# Mutations in a nanobody against an Oceanospirillales DUF4288 protein

The nanobody covered a surface built largely from β-strands on a DUF4288 domain-containing protein from Oceanospirillales. Exposed hydrophobic side chains lay there between a proline-containing loop and a patch of acidic and aromatic residues. All structures and binding outcomes described here were computational predictions, not experimental measurements.

Target sequence: MSEWKVYAVKTLYRTKTSGVAHSQAEGYSDEFDMVEERIVTIKARSFDEATKRAEREAEEYASDSFINPFGQQVSWYFTGESVAFEPFDSVPANIEVFSNTYLIPRTMSDEQLGDNVLGVAHENEQNLRLNFLNSELAGFR

Starting nanobody: QVQLQESGGGLVQPGGSLRLSCAASGSDYGIFMGGWYRQPPGKQREWVATIIADILIYYADSVKGRFAISRDNAKNTVYLQMNDLKPEDTAVYYCNALIGRKQSWGQGTQVTVSS

Structure prediction before any mutation:
Amino acid sequence: MSEWKVYAVKTLYRTKTSGVAHSQAEGYSDEFDMVEERIVTIKARSFDEATKRAEREAEEYASDSFINPFGQQVSWYFTGESVAFEPFDSVPANIEVFSNTYLIPRTMSDEQLGDNVLGVAHENEQNLRLNFLNSELAGFR
Amino acid sequence: QVQLQESGGGLVQPGGSLRLSCAASGSDYGIFMGGWYRQPPGKQREWVATIIADILIYYADSVKGRFAISRDNAKNTVYLQMNDLKPEDTAVYYCNALIGRKQSWGQGTQVTVSS
């Protein structure tokens, strides 16, 4: 019989930009997407249960969109990339404990992002640098 | 509930300077994308400047070289330094910001450039 524990689940979110940018924005480049790394705590009886609950929450979390200054629609989505871990110390359940937002090249796939940030085993031979905002992310912990 | 509060508007003579501030409250998230818009009397709201993650900065042609946008992450605030002000800069200035994936607008601050 599995016992209740508090798990942490890291989820990755990304923007998709659509529409034509207004010509008024000289020098505007749509070469980048926004990414959010987020960690929530979940009380569950297994890693699998915690992951499934966190991923359902992630789909609801990622429902927002906005219009950027250049007239394009920007929509958030959950990439499907996640990792669960058990914290060393006691932590409250059902809270957000971390969020960081940064830019990535639009050419980076969701799989490459997941490999670089989450340490997923199917990482290709070349690591892409994610270091437009934060040197810790370029190191891939 | 996220709130944006503009400040720093006022009456100034041509050639003068003002610094606008836009402070965010009501969120644990910081401003990721901040921007300024303005609405001149009898005209539609127009874009002025945008800053994203302290890395990407864009200006409308009409203000390049005179205005400077900046951000203070510790205060969760975006600034617009306006130099060499002209009568055509007269407008209500609005802050817009992306905070925690949601876009929010401020209430506006009046800038009047007149002798």
């Amino acid at each position: 019989m599995s016992e209740w524990k508090v798990y942490a689940v890291k989820t990755l979110y990304r923007t998709k930009t659509s529409g034509v940018a207004h010509s008024q924005a000289e020098g505007y480049s749509d070469e980048f997407d926004m990414v959010e790394e987020r960690i929530v705590t979940i009380k569950a009886r297994s890693f699998d249960e915690a992951t499934k609950r966190a991923e359902r929450e992630a789909e609801e979390y990622a429902s927002d969109s906005f219009i950027n200054p250049f007239g394009q629609q920007v929509s958030w989505y959950f990439t499907g990339e996640s990792v669960a871990f058990e914290p060393f110390d006691s932590v409250p359940a059902n809270i957000e404990v971390f969020s960081n937002t940064y830019l990535i090249p639009r050419t980076m796939s969701d799989e490459q992002l997941g490999d670089n940030v989450l340490g997923v085993a199917h990482e290709n031979e070349q690591n892409l640098r994610l270091n437009f905002l934060n040197s810790e992310l370029a190191g891939f912990r | 509930q996220v709130q944006l509060q503009e400040s720093g508007g006022g009456l100034v003579q041509p050639g003068g300077s003002l610094r606008l501030s836009c402070a965010a409250s009501g969120s644990d998230y910081g401003i990721f994308m901040g921007g300024w818009y303005r609405q001149p009397p009898g005209k539609q709201r127009e874009w002025v400047a945008t800053i994203i993650a302290d890395i990407l900065i864009y200006y409308a042609d009409s203000v390049k070289g005179r205005f400077a946008i900046s951000r203070d992450n510790a205060k969760n605030t975006v600034y617009l330094q306006m130099n060499d002000l002209k009568p055509e800069d007269t407008a209500v200035y609005y802050c817009n910001a992306l905070i925690g994936r949601k876009q929010s607008w401020g209430q506006g601050t009046q800038v009047t450039v007149s002798s």

Residues are numbered sequentially along each chain, without an antibody numbering scheme. Each mutant was compared with the template, the best design up to that point.

## L98R

L98R was strongly disfavored by the calculation. In CDR3, L98 had rested against target M34 and F66, a nonpolar surface probably ill suited to a charged arginine. The mutant could not be placed reliably on the target and was set aside.

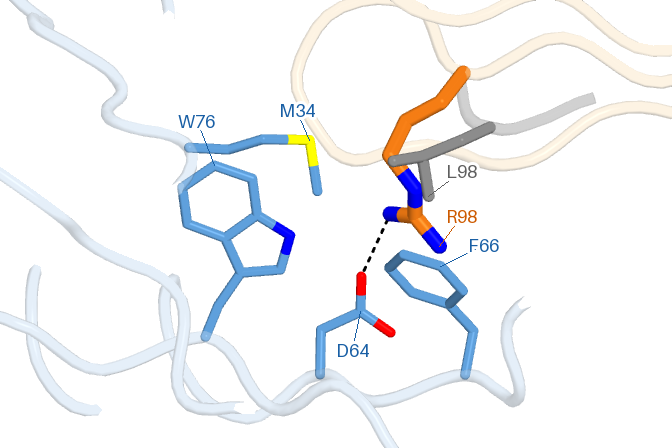
L98R is shown with the old side chain in gray, the new one in orange, and target M34, D64, F66 and W76 in blue. The close-ups each come from a single predicted structure, whose polar contacts are dashed; the text goes by what most predictions agree on, which may be fewer bonds.

## Y58L/R101P

Y58L/R101P had a large negative predicted effect. Y58 in CDR2 had contacted target Y28 and F70, while R101 in CDR3 had formed salt bridges with target E36 and D64 and lain against Y61 and W76. No dependable model of the complex emerged, and the two mutations' effects could not be separated.

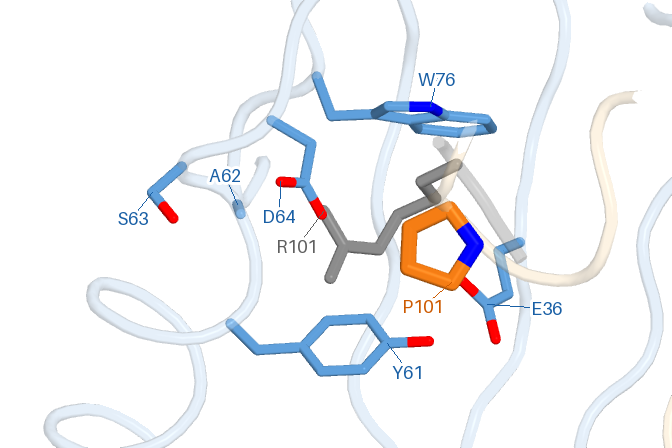
R101P is shown with target E36, Y61, D64 and W76.

## I55V/Q103M

Predicted binding was stronger with I55V/Q103M, which became the template. In CDR2, V55 grazed target L103, whereas isoleucine had made no lasting contact. In CDR3, M103 gave up glutamine's hydrogen bond to the target I67 backbone but stayed against F66, and binder R101 gained a hydrogen bond to target Y61. Methionine may have suited the aromatic ring better, although neither mutation was tested alone.

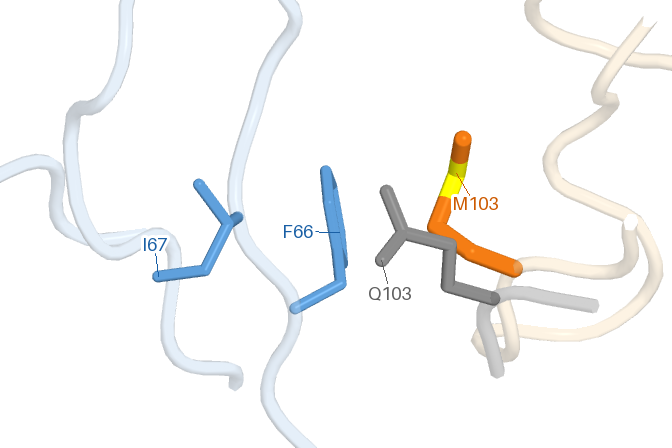
Q103M is shown beside target F66 and I67.

## Y29H/G30P

Y29H/G30P, in CDR1, was predicted to be harmless but offered no advantage and was not kept. Histidine preserved tyrosine's hydrogen bond to target E96 while losing its contact with S99. Neither glycine nor proline at position 30 engaged the target consistently.

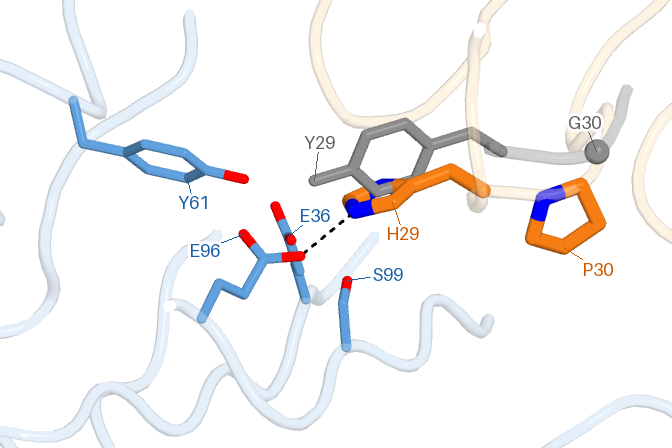
Y29H/G30P is shown with target E36, Y61, E96 and S99.

## A53M/R101T

A53M/R101T made predicted binding much weaker. In CDR2, residue 53 exchanged target L103 for Y102 and L137, while binder T101 stayed against target Y61 and W76 but lacked arginine's salt bridge to D64. The nanobody also moved on the surface, perhaps to accommodate the larger methionine, though either mutation could have been responsible.

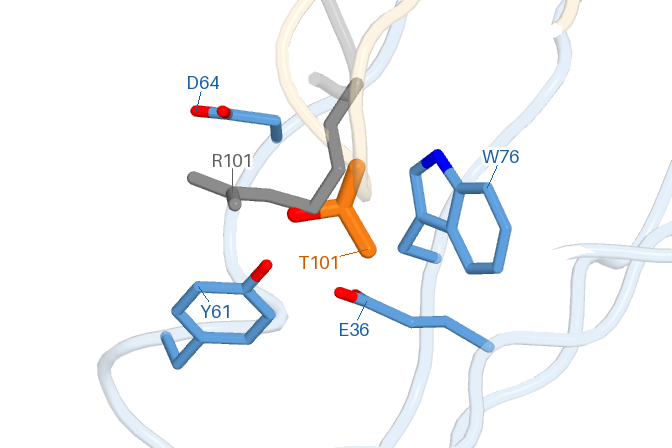
R101T is shown among target E36, Y61, D64 and W76.

## F32Y

F32Y was predicted to be very harmful. Binder F32, in CDR1, had nestled among target M34, T101, Y102 and L103, and tyrosine lost the L103 contact. The added hydroxyl was probably hard to accommodate in this snug, largely nonpolar site.

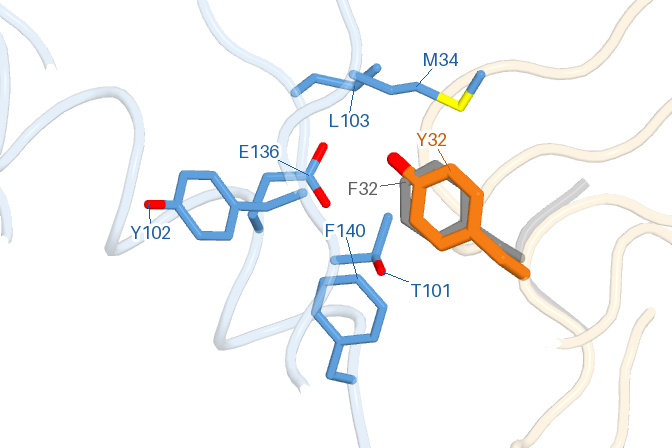
Binder F32Y is shown with target M34, T101, Y102 and L103.

## G100K

The calculation favored G100K, and it was carried forward. Glycine at this CDR3 position had made no persistent contact, whereas lysine formed salt bridges with target E36 and E96 and a hydrogen bond to Y61. Pairing with the acidic patch apparently outweighed any repulsion from nearby target R38.

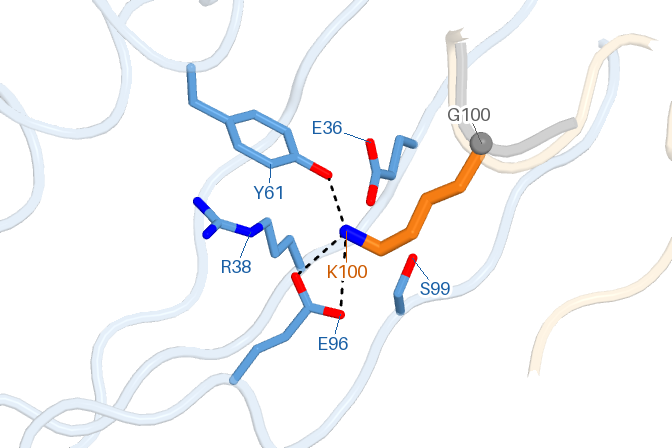
G100K is shown with target E36, R38, Y61, E96 and S99.

## Y29I/F32G

With Y29I/F32G, predicted binding was far weaker. I29 lost the hydrogen bond to target E96, and G32 retained only a marginal contact with target M34. Binder K100 and K102 also lost salt bridges to target E36 and D64, respectively. Removing the phenyl ring plausibly left a hydrophobic cavity, although this pair did not isolate that effect.

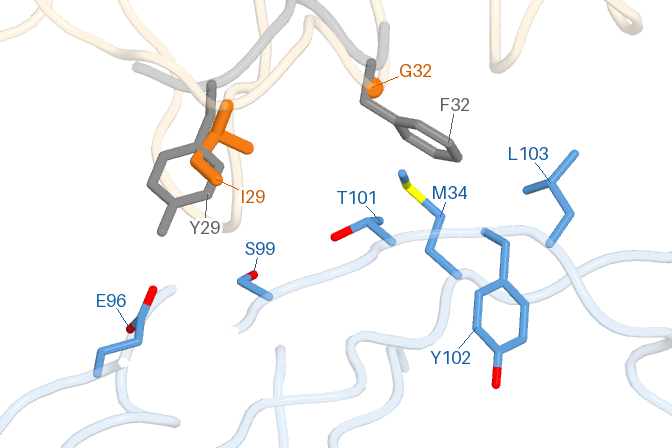
Y29I/F32G is shown with target M34, E96, S99, T101, Y102 and L103.

## M33I/T50F

The predicted effect of M33I/T50F was negative. In CDR1, I33 kept methionine's contact with target F66 but no longer reached M34. In CDR2, F50 met target P69 as threonine had, while framework W47 lost target F70. Altered side-chain shapes may have disturbed the fit despite the added hydrophobicity.

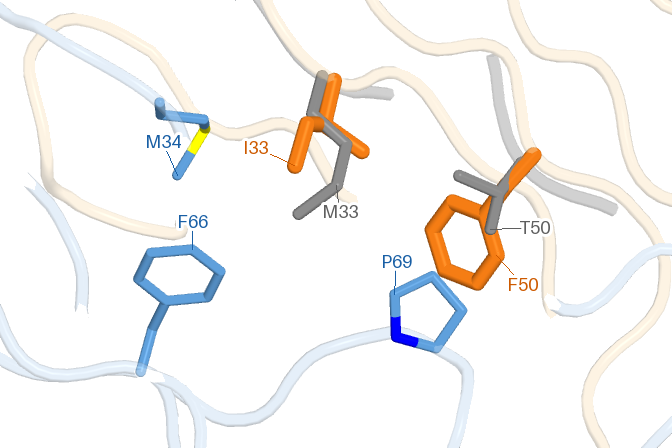
M33I/T50F is shown beside target M34, F66 and P69.

## L98P

The calculation heavily disfavored L98P. The nanobody settled differently, with residue 98 leaving target M34 and F66 for T101 and Y102, and binder W47 losing target P69 and F70. Together with L98R, this suggested that leucine's nonpolar bulk mattered here; proline may also have strained the backbone.

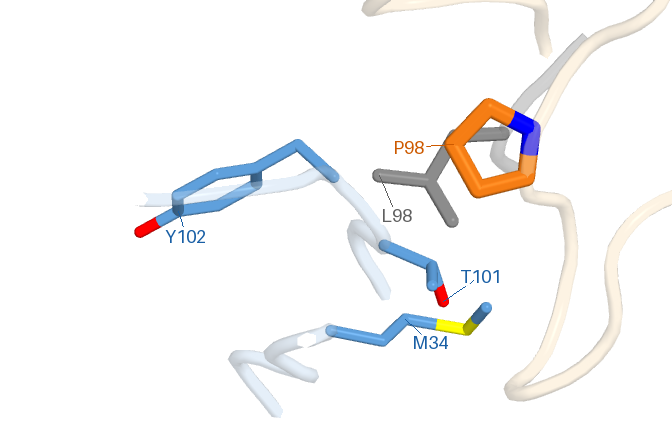
L98P is shown with target M34, T101 and Y102, the old binder overlaid on the new pose.

## K102R

K102R left predicted binding essentially unchanged, and the template kept lysine. Both side chains at this CDR3 position lay against target D64 and formed a salt bridge with it, consistent with their shared charge and similar reach.

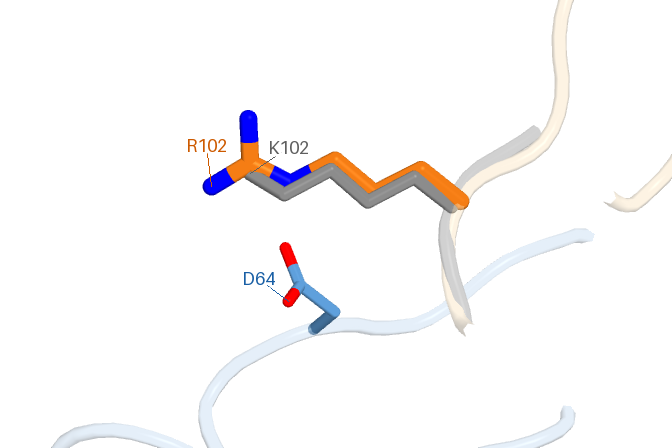
K102R is shown next to target D64.

## Y29F/Y58K

A large negative predicted effect followed Y29F/Y58K. F29 still met target S99 but lacked the hydroxyl that had bonded to E96. Y58 had covered target G27, Y28 and F70, whereas lysine only skimmed G27, Y28 and S29, and the nanobody changed position. Loss of the broad ring at 58 was a plausible, though unisolated, cause.

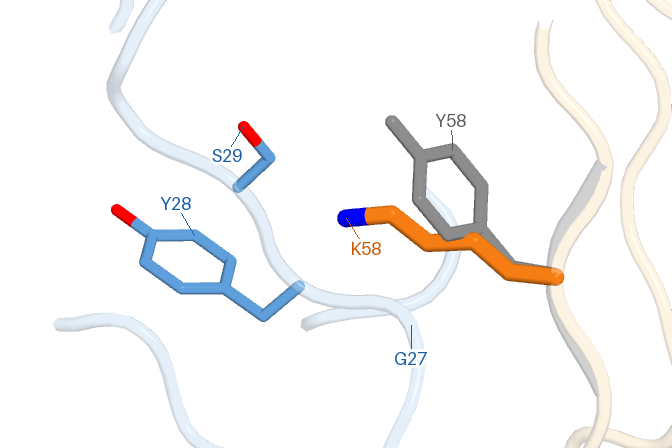
Y58K is shown with target G27, Y28 and S29, the old binder superimposed on the new pose.

## Y29N

Y29N was neutral in the calculation and was not retained. Asparagine kept neither the hydrogen bond to target E96 nor the contact with S99, so both appeared dispensable. This pointed toward F32G and Y58K as the likelier liabilities in the earlier pairs.

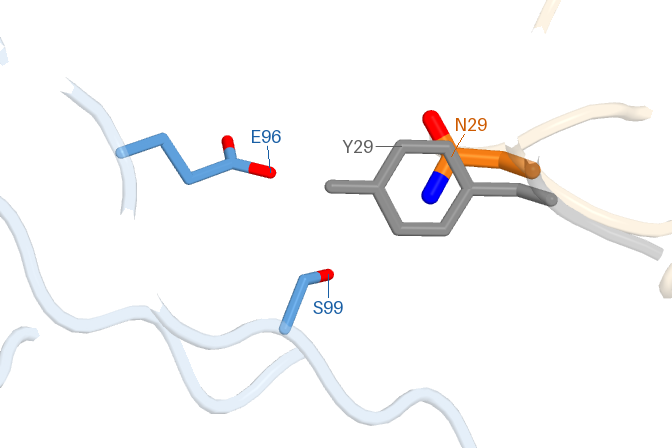
Y29N is shown with target E96 and S99.

## D28S/R101I

D28S/R101I was predicted to be helpful and became the template. I101 lay against target E36, Y61, D64 and W76 and kept the backbone hydrogen bond to W76, although binder residues 101 and 102 both lost their salt bridges to target D64. Residue 28, in CDR1, had no regular partner before or after. Isoleucine may have fitted the aromatic surface better, or removing aspartate may have eased long-range repulsion from the acidic patch.

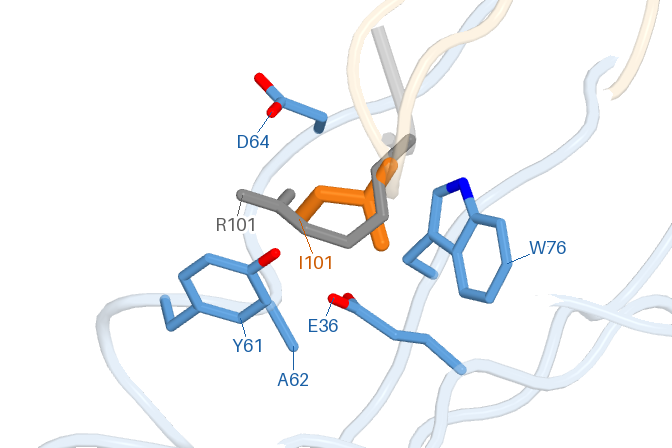
R101I is shown among target E36, Y61, D64 and W76.

## L56R/L98S

L56R/L98S weakened predicted binding sharply. In CDR2, R56 kept leucine's contact with target F32 but lost L103, while S98 no longer reached target M34 or F66. Binder K100 also lost its salt bridge to target E36. Both mutations removed hydrophobic contact, and the earlier results at position 98 suggested that serine contributed to the decline.

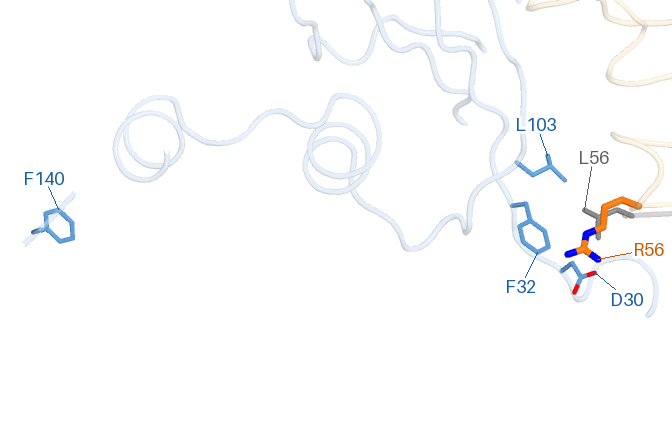
L56R is shown with target D30, F32, L103 and F140.

## Y58Q/I101L

Y58Q/I101L was disfavored by the calculation. Q58 lost target Y28 but touched F70 and hydrogen-bonded to the G27 backbone. L101 kept most of isoleucine's contacts, trading target D64 for A62, and binder T50 lost target P69. These modest exchanges did not clearly explain the result.

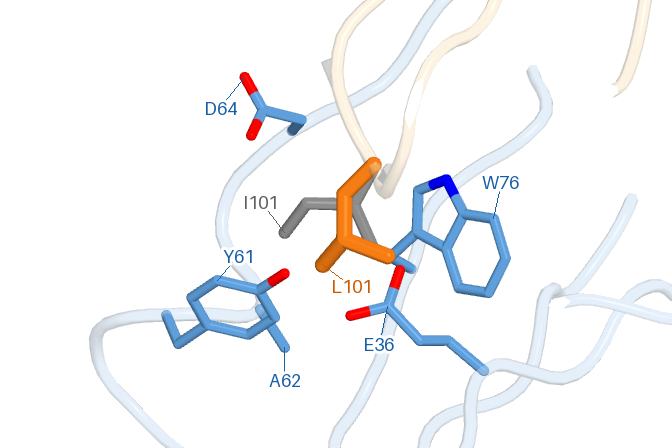
I101L is shown with target E36, Y61, A62, D64 and W76.

## F32Y on a later template

Introduced again, F32Y gave weaker predicted binding. This time tyrosine kept all of phenylalanine's contacts and added a hydrogen bond to the target L103 backbone, so the contacts did not account for the loss. The cost of stripping water from the hydroxyl could explain both F32Y results.

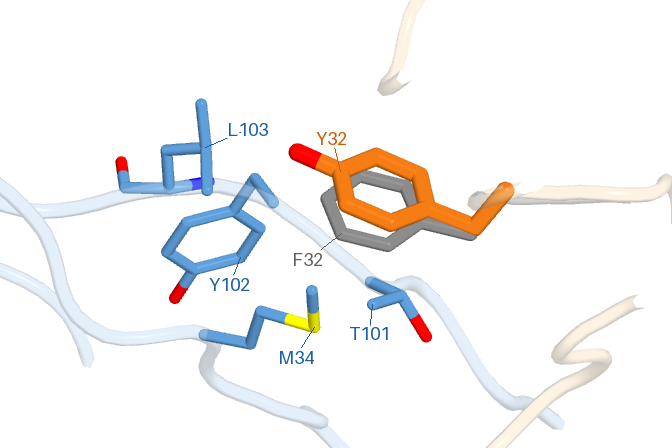
Binder F32Y is shown against target M34, T101, Y102 and L103.

## Y29E/K100P

Y29E/K100P was predicted to be harmful. P100 gave up lysine's salt bridges to target E36 and E96 and its hydrogen bond to Y61, leaving only glancing contacts. E29 placed a negative charge beside the same glutamates, so both mutations probably worsened the charge match.

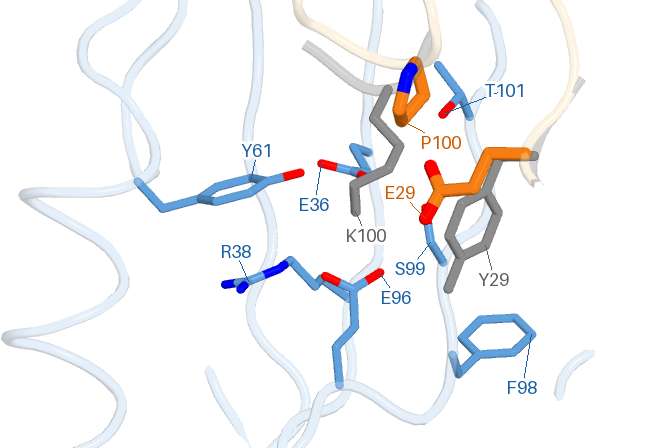
Y29E/K100P is shown with target E36, R38, Y61, E96 and T101.

## D28S/I55V/G100K/R101I/Q103M

The best design overall carried D28S/I55V/G100K/R101I/Q103M. Its predicted binding was far stronger than that of the starting nanobody, and its interface was modelled with confidence.

Final nanobody: QVQLQESGGGLVQPGGSLRLSCAASGSSYGIFMGGWYRQPPGKQREWVATIIADVLIYYADSVKGRFAISRDNAKNTVYLQMNDLKPEDTAVYYCNALIKIKMSWGQGTQVTVSS

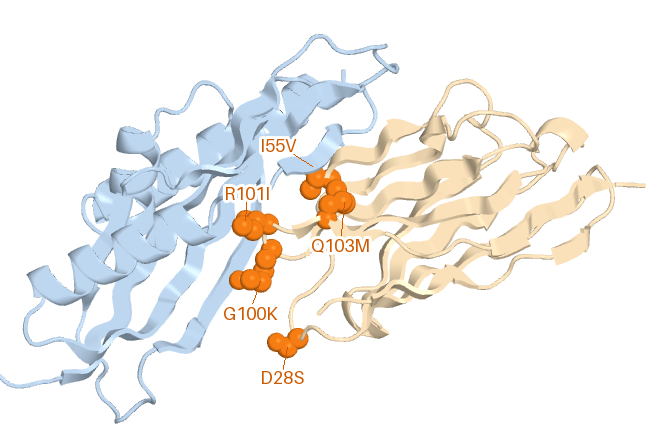
The whole final complex is shown with the target in pale blue, the binder in pale orange, and side chains that differ from the start as orange spheres.

The predictions favored a binder with a hydrophobic center: phenylalanine at 32 against target M34, T101, Y102 and L103, and leucine at 98 against target M34 and F66. Beside it, they favored lysine at 100, facing target E36 and E96. Single mutations supported each of these preferences.

Paired mutations pointed less firmly to isoleucine at 101 against target Y61 and W76, methionine at 103 against target F66, and tyrosine at 58 over target G27 and Y28. Binder M33, T50, V55 and L56 were preferred on similarly indirect evidence. Position 29 tolerated histidine or asparagine, and position 102 accepted arginine.

The calculations argued against arginine or proline at 98 and even an added hydroxyl at 32. Removing the ring at 32 or 58, making 56 and 98 polar, and placing an acid at 29 near the target's glutamates also occurred only in disfavored mutants, though none of these was tested alone.